Substitutions in a nanobody against a cyanobacterial OmpA-like protein

The target is an OmpA-like domain-containing protein from Cyanophyceae, possibly a single domain of it.

Target sequence: MAKKIEENFNKYDIDTVVVVGQTDGQSVGNRVSNLDKTLEKSATGNLPISKLTPGSNADLGLIRALAVVKELQRIFADNNPVETLDAQKSFRAYSAGQLTLPNGTFAEPNPKPDAQRRRIEIRFTKTRKTITAE

Starting nanobody, numbered sequentially like the target: EVQLVESGGGLVQAGGSLRLSCAASGSTFIRLLRRWYRQAPGKQRELVASIVGGSRTNYVDSVKGRFTISRDNAENTLYLQMNSLKPEDTAVYYCWDLDVTDPPKTYWGQGTQVTVSS

Every structure and every change in binding described here comes from prediction rather than measurement.

1. For the D102Q mutant, the predicted strength of binding grows. In the binder's CDR3, Gln102 rests against the target's helical Val68, as Asp102 does. Removing a charge beside a hydrophobic side chain plausibly makes that contact less costly. The binder's Leu98 also picks up target Ile75, while its Val100 lets go of target Ile122. This mutant becomes the baseline.

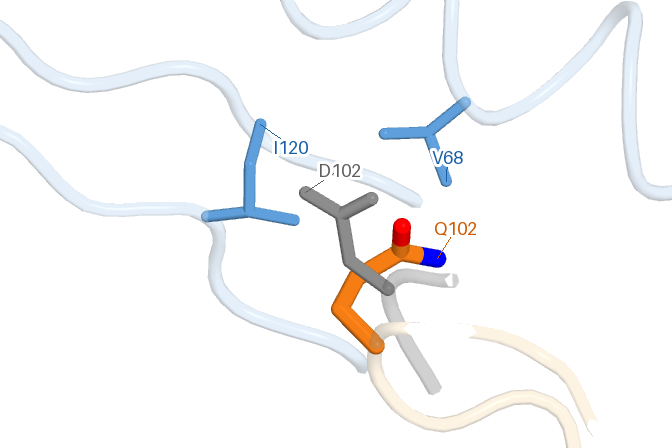
D102Q near target Val68 and Ile120, with the old side chain gray, the new one orange and target residues blue. Only one of the repeated predictions is pictured each time, with dashes for its possible hydrogen bonds; a bond that most other predictions lack is treated as absent in the text.

2. By the model's reckoning, the mutant with L33Y and G54Q is a weaker binder than the baseline. In CDR1, Leu33 packs against target Phe76, whereas Tyr33 also reaches Val17, Ser90 and Phe91 and hydrogen-bonds to the Ser90 backbone. In CDR2, Gln54 engages target Asn10 and Asp13, where glycine makes only glancing contacts. However, the binder's Ile30 loses target Ala2, and its Arg31 loses target Glu6. These losses may outweigh the gains, though neither substitution can be blamed alone. Both are dropped.

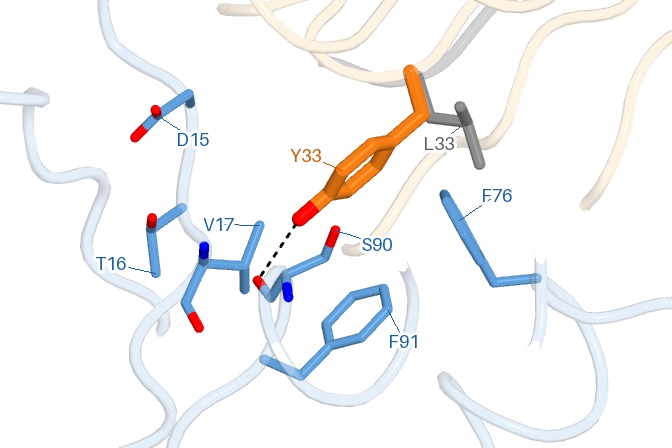
L33Y with target Asp15, Thr16, Val17, Phe76, Ser90 and Phe91.

3. All told, the G53N mutant is predicted to bind far more weakly. Gly53 in CDR2 just brushes target Phe9 and Ile14. Asn53 presses against Phe9, and the binder's Ile30 and Arg31 again lose their hold on target Ala2 and Glu6. A side chain here may act as a wedge that shifts CDR1, so one new contact costs several old ones. Glycine stays.

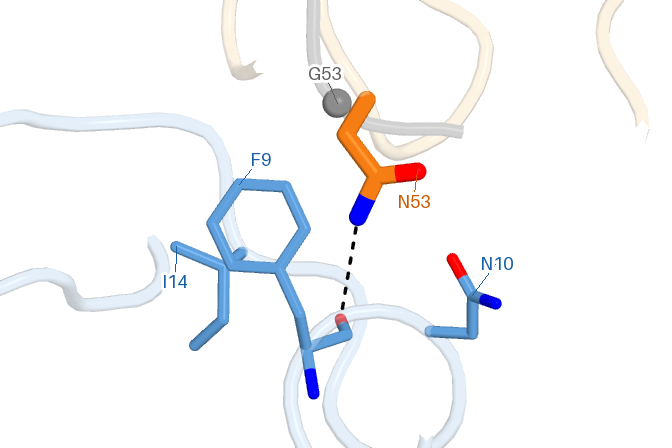
G53N with target Phe9, Asn10 and Ile14.

4. Against the baseline, L33F with R35K wins on predicted binding by a wide margin. Phe33 extends leucine's contact with target Phe76 to Val17, Ser90 and Phe91, a largely hydrophobic patch that should suit an aromatic ring. Lys35, also in CDR1, preserves arginine's hydrogen bond to the target's Phe76 backbone and its salt bridge with Glu83. The binder's Leu47 gains target Asn80, and its Asn58 gains hydrogen bonds to target Glu83 and the Val82 backbone. The credit belongs to the pair, and both join Gln102 in the new baseline.

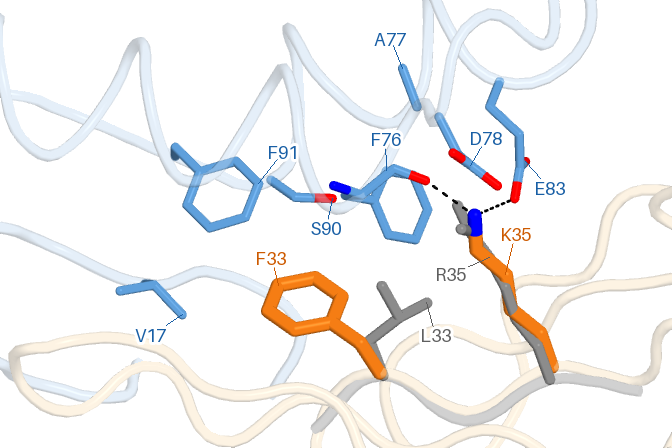
L33F and R35K with target Val17, Phe76, Ala77, Asp78, Glu83, Ser90 and Phe91.

5. In comparison to the baseline, the binder carrying K35M shows a large loss of predicted affinity. Met35 touches target Phe76 and Asn80, but supplies neither lysine's hydrogen bond nor its salt bridge to Glu83. The binder's Tyr37 switches from target Asp78 to Asn79, and its Arg56 loses a salt bridge to target Asp86. Because methionine resembles lysine in size, the missing charged tip is the likely cause. Lys35 is retained.

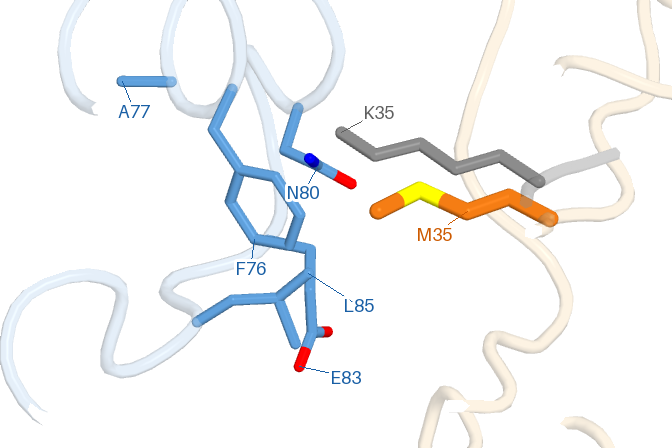
K35M with target Phe76, Ala77, Asn80, Glu83 and Leu85.

6. The expectation is that G54S with P104N greatly weakens binding. The mutant has no reliable modelled pose, so its contacts cannot be read. In the baseline, Gly54 grazes the target, while Pro104 in CDR3 lies against the target's helical Leu72 and Ile75. Asparagine would put a polar group on that greasy surface and might loosen the loop, but the serine could also contribute. Neither is kept.

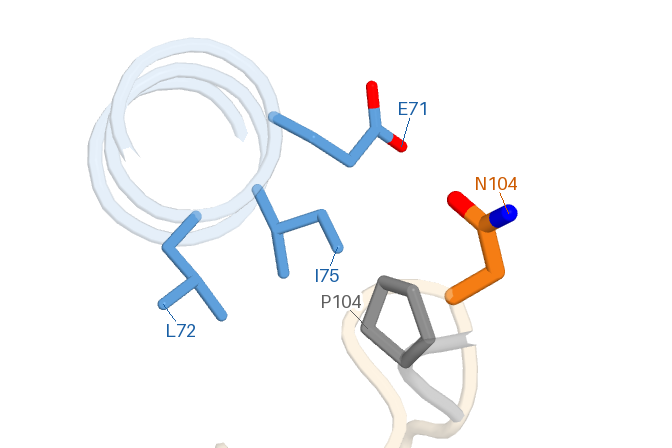
P104N with target Glu71, Leu72 and Ile75.

7. For the mutant with K35R and Q102D, computed binding strength shrinks sharply. Both substitutions restore starting residues. Arg35 keeps the bonds to target Glu83 and the Phe76 backbone but no longer packs against Phe76, and Asp102 lacks glutamine's steady contact with target Val68. The binder's Val52 also loses target Phe76. The result fits the earlier preference for Gln102, without separating the two reversions. The baseline stands.

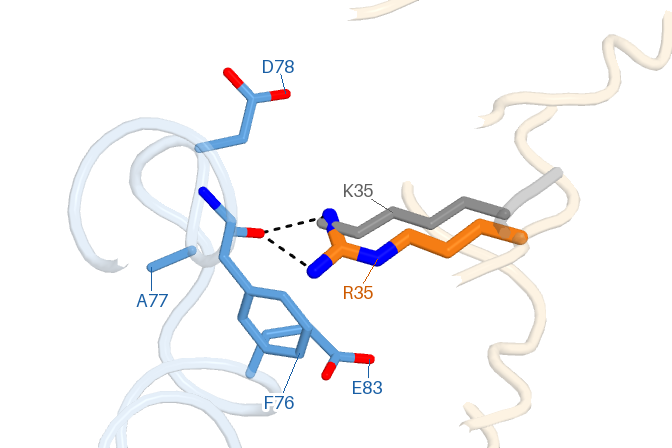
K35R with target Phe76, Ala77, Asp78 and Glu83.

8. By the model's reckoning, the mutant with S50F and P104S is a much weaker binder, and its position on the target is uncertain. Ser50 in CDR2 hydrogen-bonds to target Glu83, which phenylalanine's bulky side chain cannot do. Ser104 would offer target Leu72 and Ile75 less hydrophobic surface than proline. Either could explain the loss, and both are discarded.

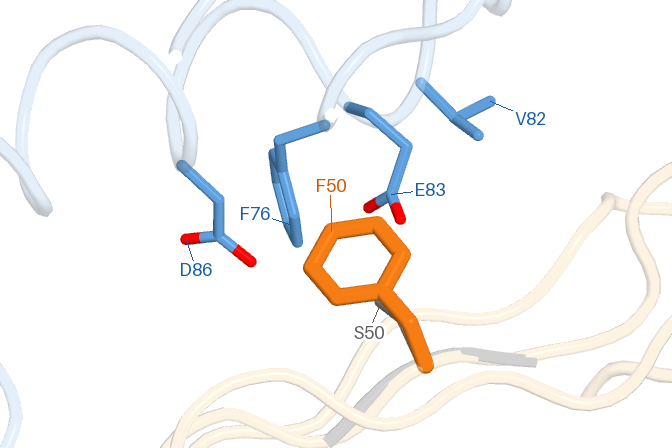
S50F laid onto the baseline's pose, with target Phe76, Val82, Glu83 and Asp86.

9. All told, the mutant with G53A and V100S is expected to bind far more weakly. Val100 in CDR3 nestles among target Val17, Leu72 and Phe124, which the smaller, polar serine hardly reaches. Ala53 packs against target Phe9 and Ile14, but the binder's Ile30 loses target Ala2 and its Arg31 loses the hydrogen bond to target Glu6, echoing G53N. An underfilled pocket and crowding at position 53 may both matter. Neither substitution is carried forward.

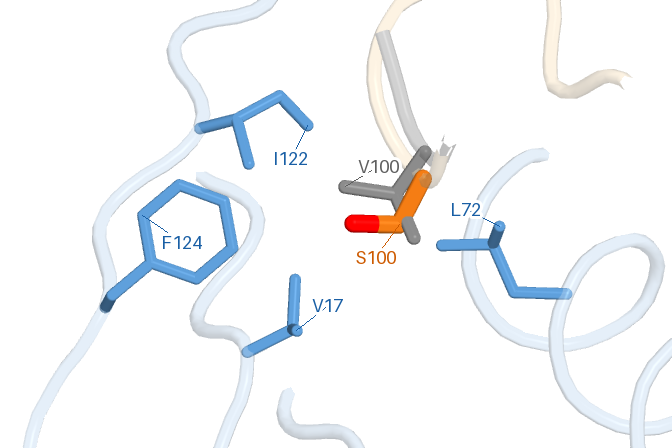
V100S with target Val17, Leu72, Ile122 and Phe124.

10. Against the baseline, V52K with V100I loses on predicted binding. Ile100 keeps valine's three hydrophobic partners. In CDR2, Lys52 gives up valine's contact with target Phe76 and bonds to Asp86 and Ser90, which the binder's Arg56 already engages. The hydrogen bonds from binder Tyr37 to target Asp78 and from binder Ser50 to target Glu83 disappear, although Tyr37 finds Glu83 instead. The new salt bridge may not repay this rearrangement, and isoleucine's share is unknown. Both valines stay.

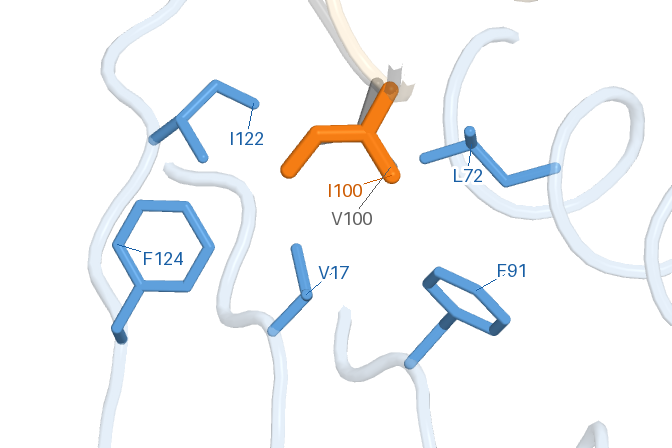
V100I with target Val17, Leu72, Phe91, Ile122 and Phe124.

11. In comparison to the baseline, the binder carrying S55N shows essentially no change in predicted affinity. Serine and asparagine at this CDR2 position both merely skim target Asn10, so there is probably little to gain or lose. Ser55 remains.

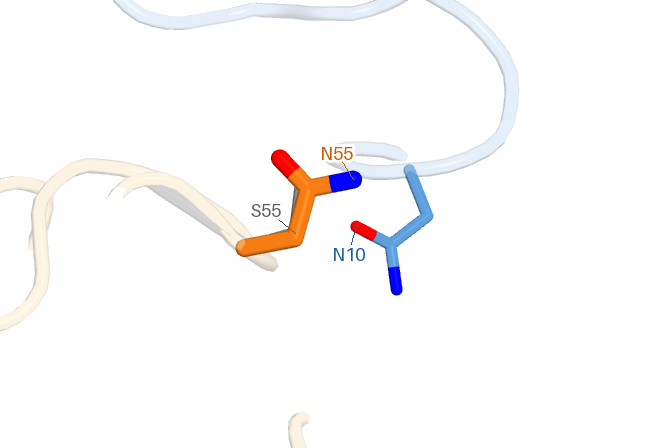
S55N with target Asn10.

12. The prediction is that R31K with K35L weakens binding severely, and no dependable pose emerges. Arg31 in CDR1 packs against target Glu6 and hydrogen-bonds to it through its own backbone, which lysine could in principle also do. Leu35, like Met35, cannot form the salt bridge to target Glu83. That makes it the likelier cause, though R31K is not tested alone. Both are dropped.

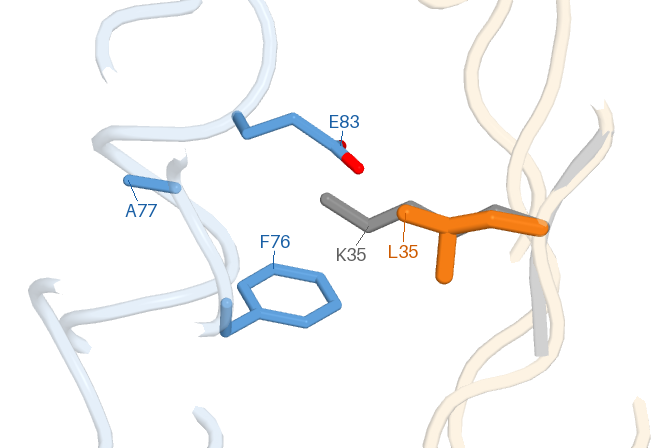
K35L laid onto the baseline's pose, with target Phe76, Ala77 and Glu83.

13. For the G53D mutant, the predicted strength of binding falls steeply, and the model cannot place the binder with confidence. Aspartate would bring bulk and charge to the spot where glycine skims the target's hydrophobic Phe9 and Ile14. Since neutral asparagine also fares badly, lack of room is a plausible common cause. Gly53 is kept.

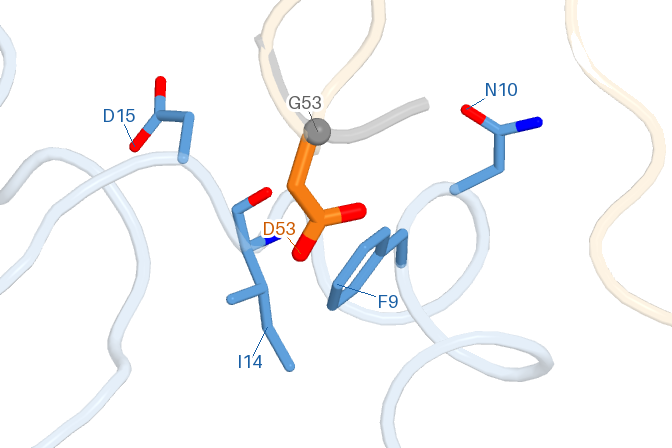
G53D laid onto the baseline's pose, with target Phe9, Asn10, Ile14 and Asp15.

14. By the model's reckoning, the mutant with F29Y and S55T is about as good a binder as the baseline. Either ring at CDR1 position 29 only grazes target Ala2 and Glu6, and Thr55 stays as marginal to target Asn10 as serine. The binder's Arg56 gains a hydrogen bond to the target's Asp15 backbone, without evident benefit. The baseline is unchanged.

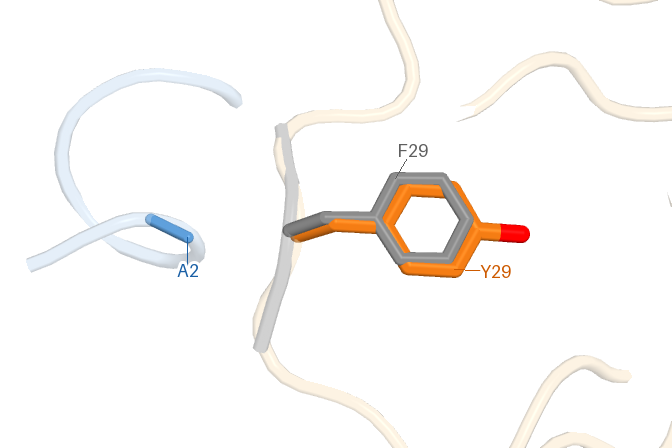
F29Y with target Ala2.

15. All told, the Y59W mutant is predicted to bind much as the baseline does. Tyrosine and tryptophan at this CDR2 position scarcely reach target Val82, so the larger ring presumably finds nothing more to cover. Tyr59 stays.

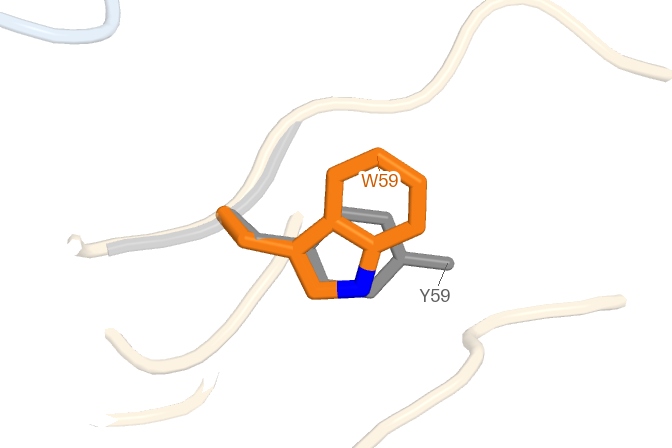
Y59W, with no target residue close enough to be drawn.

16. Against the baseline, V52D with V100T loses heavily on predicted binding and yields no trustworthy pose. Val52 lies against target Asp15 and Phe76, so aspartate would put like charges together. Threonine resembles Val100 in shape but brings a hydroxyl into its hydrophobic pocket. Both are plausible penalties, and neither substitution is kept.

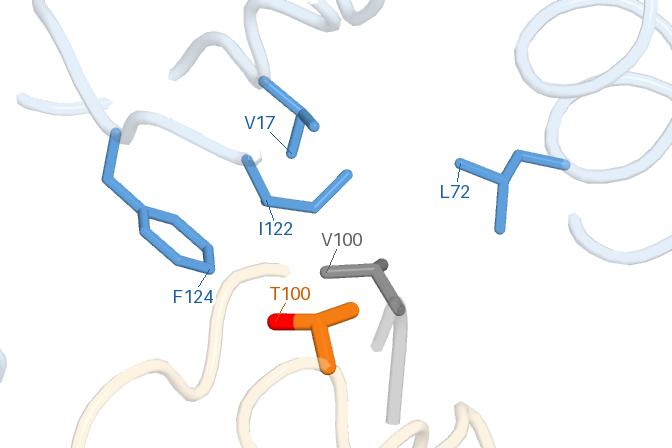
V100T laid onto the baseline's pose, with target Val17, Leu72, Ile122 and Phe124.

17. In comparison to the baseline, the binder carrying V52N and L98Y shows a large loss of computed affinity, again with an unresolved pose. Asn52 would replace valine's nonpolar contact with target Phe76, while Tyr98 in CDR3 may be too large where leucine meets target Ile75. Their effects cannot be separated, and both are discarded.

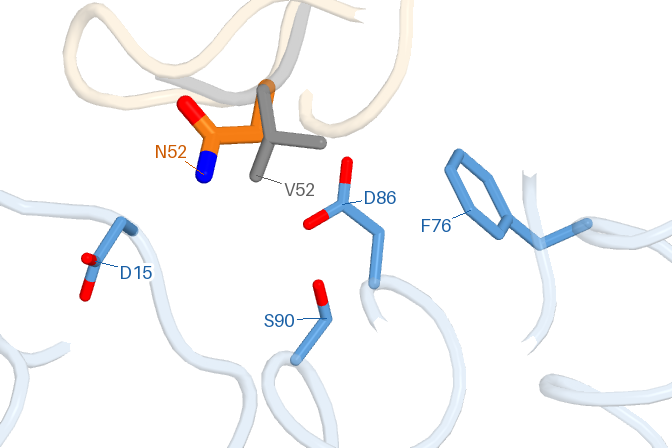
V52N laid onto the baseline's pose, with target Asp15, Phe76, Asp86 and Ser90.

The best design overall is mutant 4, carrying L33F, R35K and D102Q. It has a confidently modelled interface and is predicted to bind far more strongly than the starting nanobody.

Final sequence: EVQLVESGGGLVQAGGSLRLSCAASGSTFIRLFRKWYRQAPGKQRELVASIVGGSRTNYVDSVKGRFTISRDNAENTLYLQMNSLKPEDTAVYYCWDLDVTQPPKTYWGQGTQVTVSS

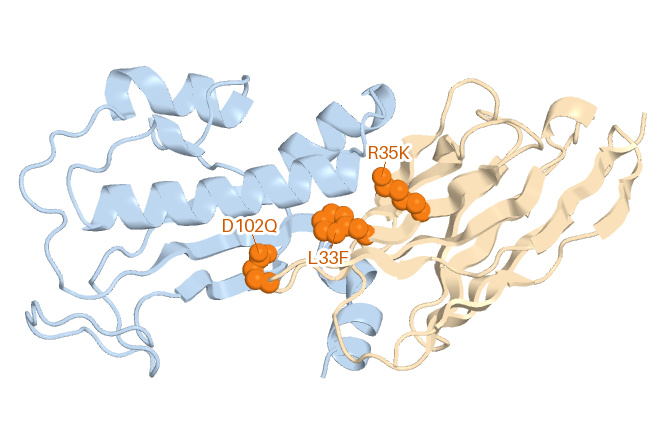
The final complex, with the target pale blue, the binder pale orange and the side chains that differ from the start as orange spheres.

The predictions favor a binder that covers this target's hydrophobic surface and pairs with the acidic residues alongside. Binder Phe33 spans target Val17, Phe76 and Phe91, and binder Val100 sits among target Val17, Leu72 and Phe124. The binder's Ile30 and Leu32, untested here, cover target Phe9 and Phe124. Nonpolar residues appear suited to binder positions 52, 98 and 104, although those change only in pairs, and neutral glutamine is preferred to aspartate at 102.

On the polar side, the predictions favor a positive charge at binder position 35, with lysine in the best design, to bridge target Glu83 and the Phe76 backbone. The binder's Ser50 and Asn58 also bond to Glu83, and its Arg56 pairs with target Asp15 and Asp86. Binder positions 29, 55 and 59 tolerate conservative substitutions without gain. The predictions argue against any side chain at 53, a hydrophobic residue at 35 and, less certainly, polar residues at 52, 100 and 104. They also discourage adding contacts at the expense of CDR1's hold on target Ala2 and Glu6.